Designing a minibinder against phosphocarrier protein HPr

The target is the phosphocarrier protein HPr from Eubacteriales.

Target sequence: MKQFSYTIKAAHGIHAIPAALLAQEANKYDSFISIIKSSIETDMARPVKVMAMSIKQGDTVTIHIEGEDEDLAAMELEAFFRRWL

Starting binder sequence: SEKPTRQIERILPRIPNIYLNYLKDNAGDPAGALERARGYFDELTRMVQYMVDVVMLAEKAGPGLQRKYDELLDRLIDETNAYVDKVDRALSQ

Predicted structure:
Amino acid sequence: MKQFSYTIKAAHGIHAIPAALLAQEANKYDSFISIIKSSIETDMARPVKVMAMSIKQGDTVTIHIEGEDEDLAAMELEAFFRRWL
Amino acid sequence: SEKPTRQIERILPRIPNIYLNYLKDNAGDPAGALERARGYFDELTRMVQYMVDVVMLAEKAGPGLQRKYDELLDRLIDETNAYVDKVDRALSQ
Repeated sequence: MKQFSYTIKAAHGIHAIPAALLAQEANKYDSFISIIKSSIETDMARPVKVMAMSIKQGDTVTIHIEGEDEDLAAMELEAFFRRWL
Repeated sequence: SEKPTRQIERILPRIPNIYLNYLKDNAGDPAGALERARGYFDELTRMVQYMVDVVMLAEKAGPGLQRKYDELLDRLIDETNAYVDKVDRALSQ
């Protein structure tokens, strides 16, 4: 199991474009990947559900990754957040 | 039966594909390219967010309103696909 937290810097938070890009990134791995805000856990591969979380600039989220390729997935997802969010 | 959120999720991959291809085509000045296309991506974002909001409202609605929400969502899906086509054509050069 891998886990990291990230505070959103993107001015518009996790809207349609980053939600869709996150889902595409998550689907590359065999691990189960979820995003957590305020104890609400959502499958990152479900971008409409992620949009419904209403994640805004300044919100802190926790990413949970569990599976065979969790080390690689965690490394790549953390880089993704720093690049786009 | 298929949930409305899954219907929207079939449209969504088209948007990042257009976005990423546009950035690749304009790699020499990606910030300038995004500024030129900002109106298109802002409207796509607004249209998808509106559909998500409608789906969430429809899930709260009683059965007497379900047909009206289904008809609205079908129209919004069609309108969003058409606008995605327009943006794709405009940005693909």

All structures here are computed, and every verdict on binding comes from a predicted score for the interface, not from a measurement.

1. The starting binder is the first template, the design on which changes are made and judged. It has no reliable placement on HPr, so its residues have no assignable partners. The change K60->G, in binder helix 2, is predicted to be harmless but brings no gain, and it is not kept. G60 makes no consistent contact with the target, which may be why losing the lysine matters little.

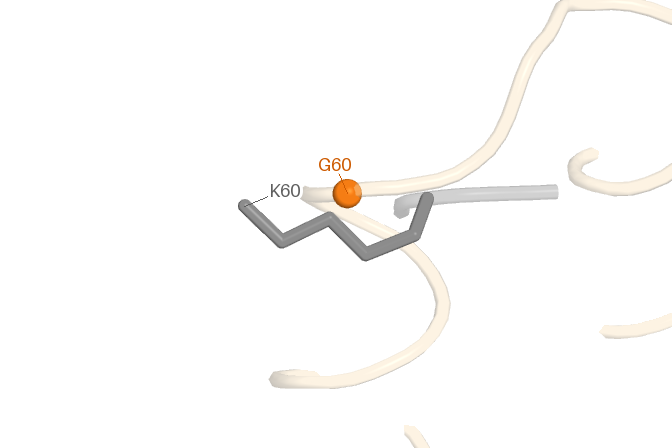
The binder change K60->G, with the old side chain in gray and the new in orange; target residues, blue in close-ups, are too distant to appear here. Each close-up shows one of several predicted models, with close polar atoms joined by dashes; a bond that most other predictions lack is treated as absent in the text.

2. I15->M and Y19->R put a flexible side chain and a positive charge into binder helix 1, replacing residues with no established partners. Predicted affinity decreases, and the template stays. The variant cannot be placed reliably either, so contacts offer no explanation.

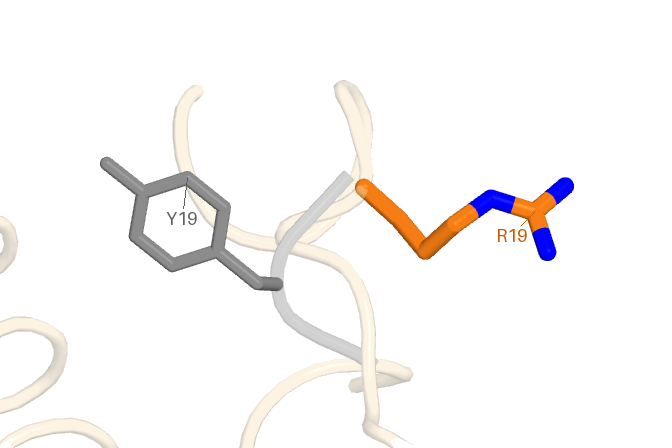
Y19->R, with the old binder superimposed on the new pose and no target residue near enough to draw.

3. E9->Q removes a negative charge from binder helix 1, while L23->D adds one in place of a hydrophobic side chain. What the old residues touch is uncertain. The pair is expected to hurt and is dropped. The binding geometry remains unresolved, and either change could be responsible.

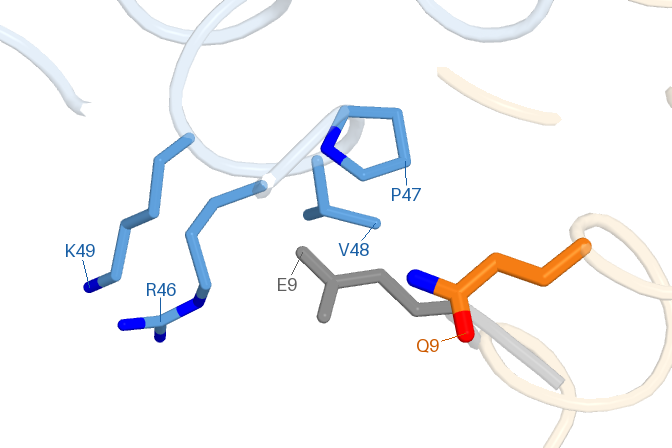
E9->Q, shown with target R46, P47, V48 and K49.

4. In binder helix 2, Q49->F and V52->Y install aromatic rings at positions with no defined contacts. This variant is inferior to the template by the score. Rings can bury more surface only if they have room, and without a dependable pose, crowding is just a guess.

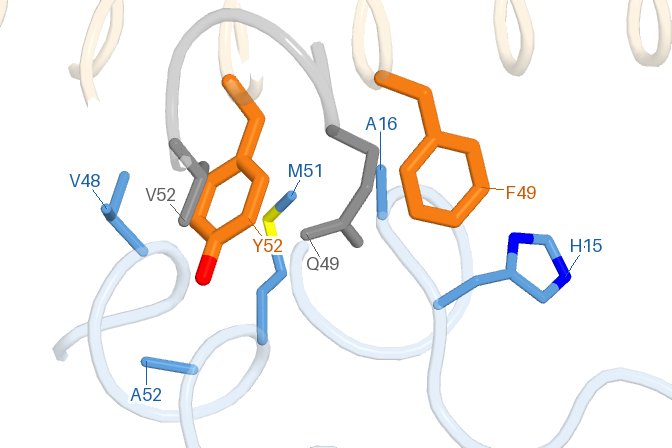
V52->Y and Q49->F, with target H15, A16, V48, M51 and A52.

5. R6->K keeps a positive charge and L20->F keeps a hydrophobic side chain, at binder positions whose partners are undetermined. Predicted affinity is about the same, and the template stands. The placement is still uncertain, though preserving each residue's chemical class may explain the lack of effect.

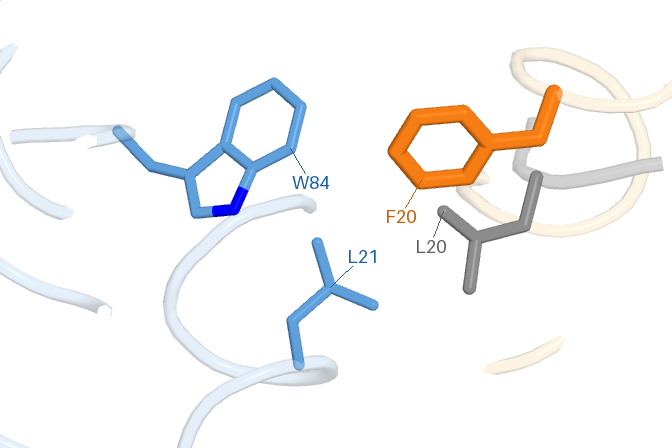
L20->F beside target L21 and W84.

6. E9->Q now comes alone, again with no partner assigned to the glutamate. It is predicted to be harmful and is not adopted. No trustworthy contacts emerge, but glutamine is close to glutamate in size and shape, so the result suggests that the negative charge at binder position 9 matters.

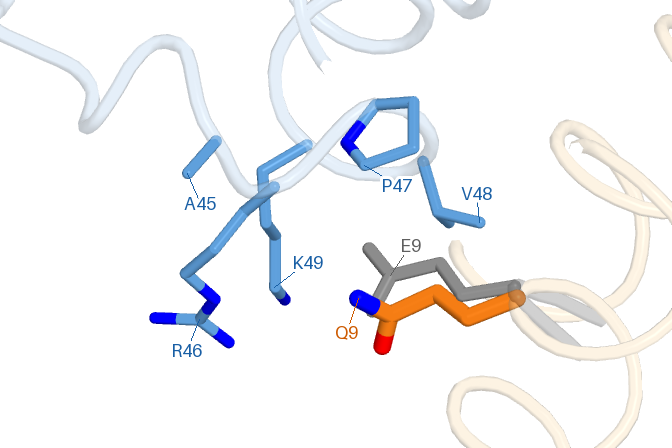
E9->Q, with target A45, R46, P47, V48 and K49.

7. I15->G removes a side chain from binder helix 1, and P16->Y replaces the neighboring proline with a large aromatic residue. Neither original residue has a reliable contact. The variant is predicted to bind more weakly and is set aside. It has no settled pose, and lost isoleucine packing or added tyrosine bulk could each account for the result.

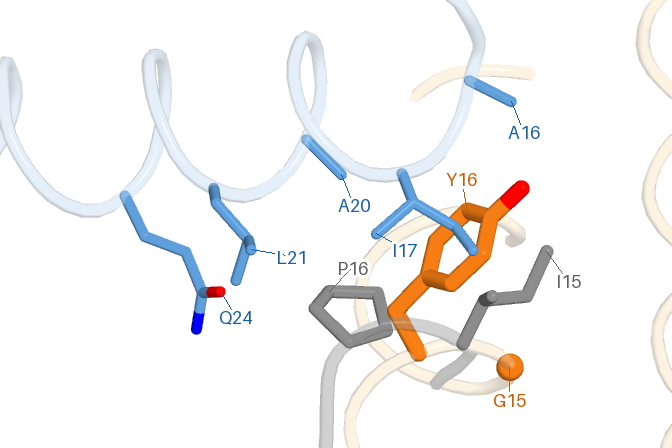
P16->Y and I15->G, with target A16, I17, A20, L21 and Q24.

8. I8->K exchanges a branched hydrophobic binder residue, its contacts unknown, for a long charged one. Predicted affinity decreases, so I8 stays. The model cannot place the lysine with confidence, but this single change suggests that position 8 prefers a nonpolar side chain.

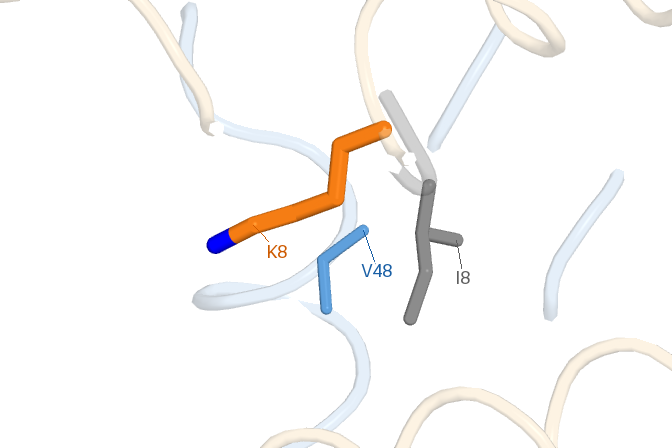
I8->K next to target V48.

9. Y19->D puts a short acid in place of a binder tyrosine that has no assigned partner. The change is expected to hurt and is discarded. No dependable interface appears. Since variants with either charge at this position fare worse, loss of the ring is a plausible common cause.

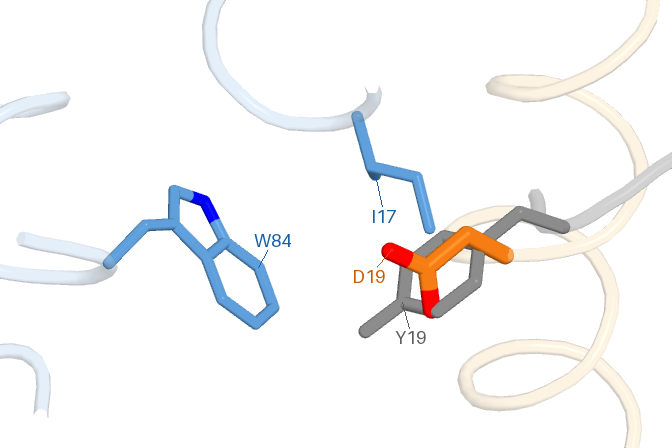
Y19->D, with target I17 and W84.

10. E9->V in binder helix 1 is paired with T45->Y in helix 2, both at positions without defined contacts. By the score the result is inferior, and the template remains. The pose is unresolved. Losing the glutamate's charge would fit variant 6, although the tyrosine may also contribute.

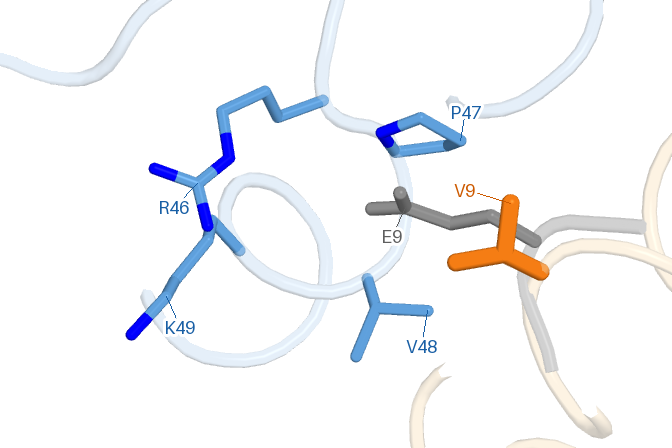
E9->V, with target R46, P47, V48 and K49.

11. R6->W adds an aromatic residue to binder helix 1 and Y19->V removes one, with the original partners again uncertain. Together they are predicted to be harmful, and neither is kept. There are no reliable new contacts to interpret, though this is another unfavorable variant lacking Y19.

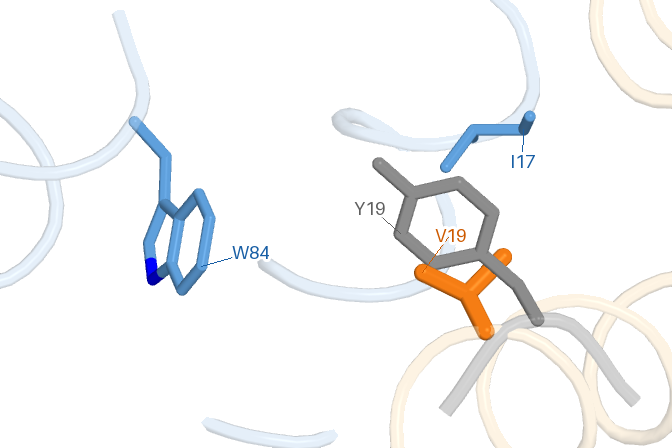
Y19->V near target I17 and W84.

12. T5->A and P16->G shrink two residues of binder helix 1, neither with an established contact. Predicted affinity increases greatly, and this variant becomes the template. The binder now has a credible position on HPr: its A5 rests against target V48, and its G16 just grazes target A20, L21 and Q24. Proline lacks the backbone NH needed for helical hydrogen bonding, so replacing it with tiny glycine may relieve strain and let the helix approach closely. This comparison does not separate the two changes, however.

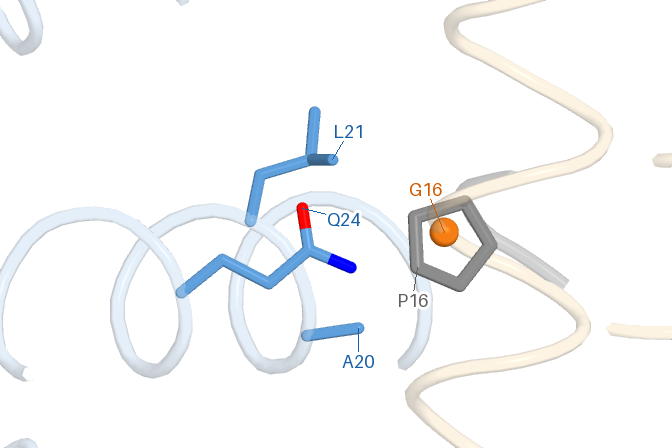
P16->G, with target A20, L21 and Q24.

13. K60->G in binder helix 2 is combined with K68->R in helix 3. Neither lysine touches the target consistently. The variant is predicted to bind more tightly, and both changes are carried forward. The new residues also lack steady contacts, and binder A5 loses its packing against target V48, so the contacts do not explain the gain. K60->G made no difference in variant 1, but that was on another template, so the credit cannot simply go to K68->R.

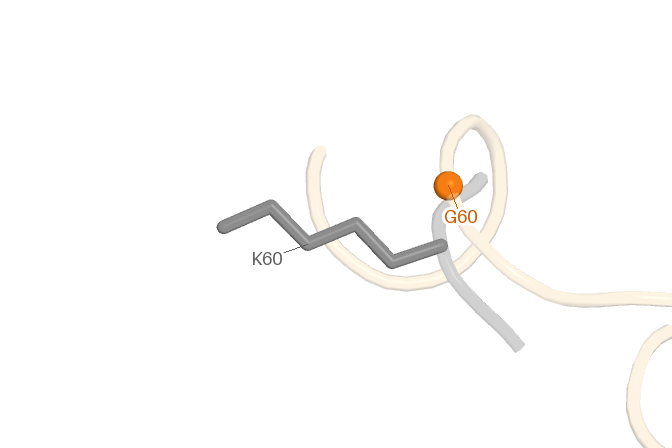
K60->G, with no target residue close enough to show.

14. G16->A adds a methyl group where the binder skims target A20, L21 and Q24, and Q49->Y enlarges a residue lying against target M51. The combination is expected to hurt, and the template is retained. Binder A16 now packs against target A20, and binder Y49 reaches target H15 and A16 as well as M51. Elsewhere, binder L12, T45 and M56 lose their packing with target A16, H15 and A52, respectively. The added bulk may prop the surfaces apart, gaining local contact at the expense of the wider fit.

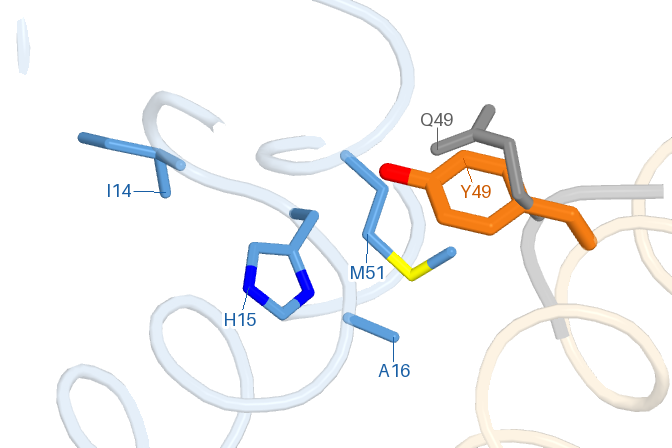
Q49->Y, with target I14, H15, A16 and M51.

15. P13->A replaces a proline in binder helix 1 that only brushes target Q24. The variant is far superior by the score and becomes the template. A13 has no consistent target contact, and binder F41 loses its packing against target I17, so added contact is not the explanation. More likely, alanine restores a backbone hydrogen bond and helps the helix hold a shape that suits HPr.

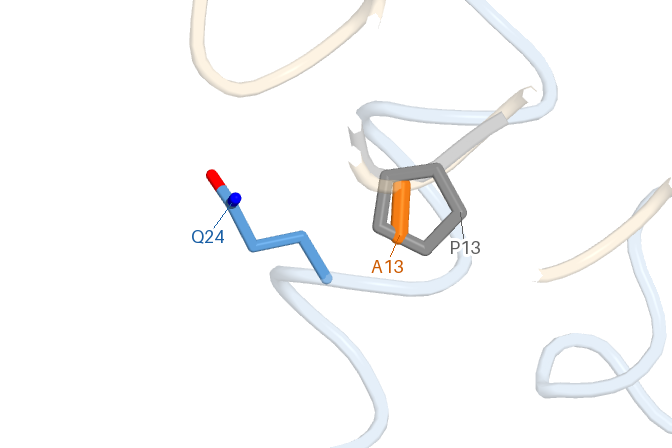
P13->A beside target Q24.

16. L20->K puts a charge where the binder's leucine lies against target L21 and W84, and M56->Y alters a residue resting on target A52. Predicted affinity decreases, and both changes are dropped. Binder K20 keeps the contact with target L21 and forms a hydrogen bond to Q24, while binder Y56 still meets target A52. However, neither K20 nor its neighbor Y19 now packs against target W84. A new polar bond probably cannot repay the lost hydrophobic cover, though Y56 may share the blame.

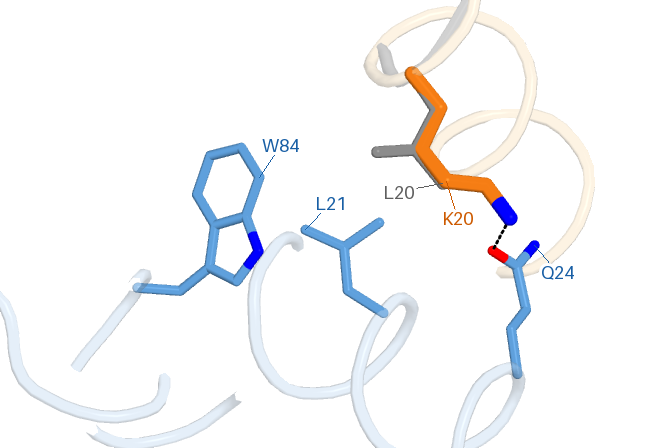
L20->K, with target L21, Q24 and W84.

17. Y19->L replaces the binder ring that spans target I17, L21 and W84, and T45->D replaces a threonine set against target H15 and A16. This variant is predicted to bind much more weakly and is not kept. Binder L19 touches only target L21. Binder D45 packs against target H15, A16 and I17, with hydrogen bonds to H15 and to the backbone of the other two. Binder L34 gains contact with target W84, while binder L12 loses target M51. The missing ring and the cost of partly burying a charge may each outweigh the new hydrogen bonds.

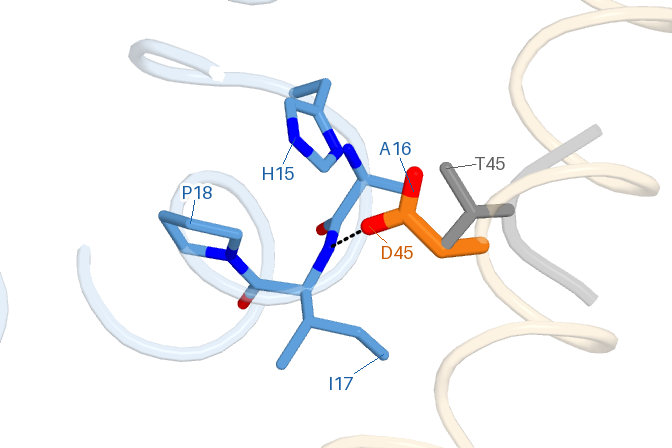
T45->D, with target H15, A16, I17 and P18.

18. A5->T restores the original threonine where the binder's alanine lightly touches target R46 and V48. With it comes V54->I, at a helix 2 position without steady target contact. The pair is predicted to be helpful and enters the template. T5 packs against target V48, while I54 makes no consistent contact. Salt bridges also appear from binder E2 to target R46 and from binder E59 to target K49. The slightly larger side chains may adjust how the helices sit, but their effects are not separated.

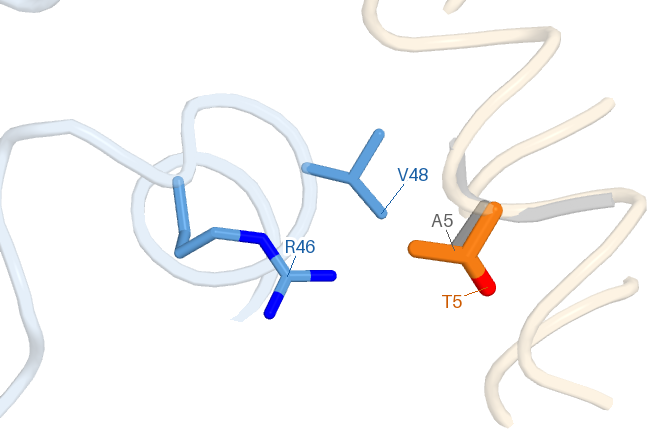
A5->T, with target R46 and V48.

19. E9->R and L23->M both alter binder helix 1. E9 lies against target R46, P47 and V48, forming a salt bridge with R46 and a hydrogen bond to the V48 backbone, while L23 leans on target W84. Predicted affinity decreases sharply, and the template stays. Binder R9 retains only the packing against target P47, and M23 has no steady contact. Reversing the charge beside a target arginine is a likely cause, in line with the other E9 variants, and losing the tryptophan contact may add to the cost.

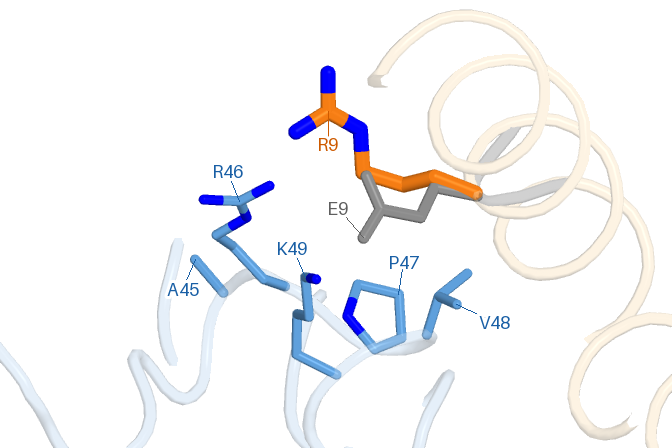
E9->R, with target A45, R46, P47, V48 and K49.

The best design by prediction is variant 18, which differs from the start by P13->A, P16->G, V54->I, K60->G and K68->R. Its interface is modelled with confidence, and its predicted affinity is far above that of the starting binder.

Final binder sequence: SEKPTRQIERILARIGNIYLNYLKDNAGDPAGALERARGYFDELTRMVQYMVDIVMLAEGAGPGLQRRYDELLDRLIDETNAYVDKVDRALSQ

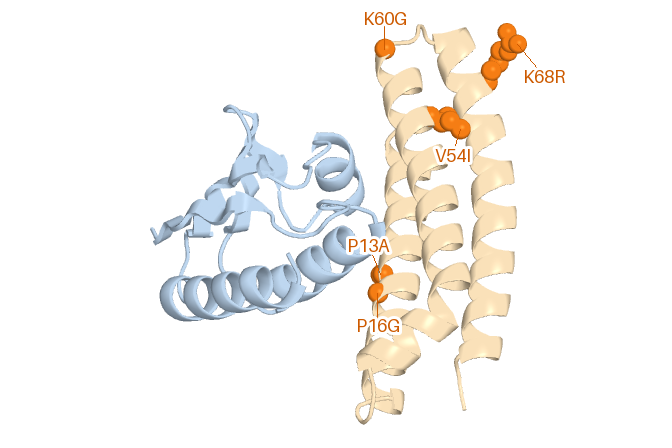
The whole final complex, with the target in pale blue, the binder in pale orange and the side chains that differ from the start as orange spheres.

The predictions favor a binder whose first helix lies along HPr without prolines at positions 13 and 16. Alanine at 13 gives a large predicted gain on its own. Glycine at 16 is supported less directly: it arrives with T5->A, which is later reversed in a superior design, and the paired variants carrying alanine or tyrosine at 16 are both inferior by the score.

At the target's positively charged patch, the predictions favor acidic partners. Binder E9 is the best supported, since it engages both target R46 and the backbone of target V48, and every variant replacing it lowers predicted affinity. Binder E2 and E59 add salt bridges to target R46 and K49. Elsewhere, binder N17 supplies a neutral hydrogen bond to target Q24.

Most of the remaining modelled interface calls for well-fitted nonpolar surface. An aromatic residue at binder position 19 and leucines at 20 and 23 together cover target I17, L21 and W84. Binder T5 and I8 meet target V48, and binder L12 sits against target A16, A20, P47 and M51. From helix 2, the uncharged binder residues T45, V48, Q49, V52 and M56 cover target H15, A16, V48, M51 and A52.

The predictions disfavor removing the acid at binder position 9 or placing a charge at 8 or 19. On the weaker evidence of paired changes, they also disfavor charges at 20, 23 and 45 and aromatic bulk at 16, 45, 49, 52 and 56. Overall, they favor preserving the broad hydrophobic fit over adding hydrogen bonds or larger side chains that disturb it.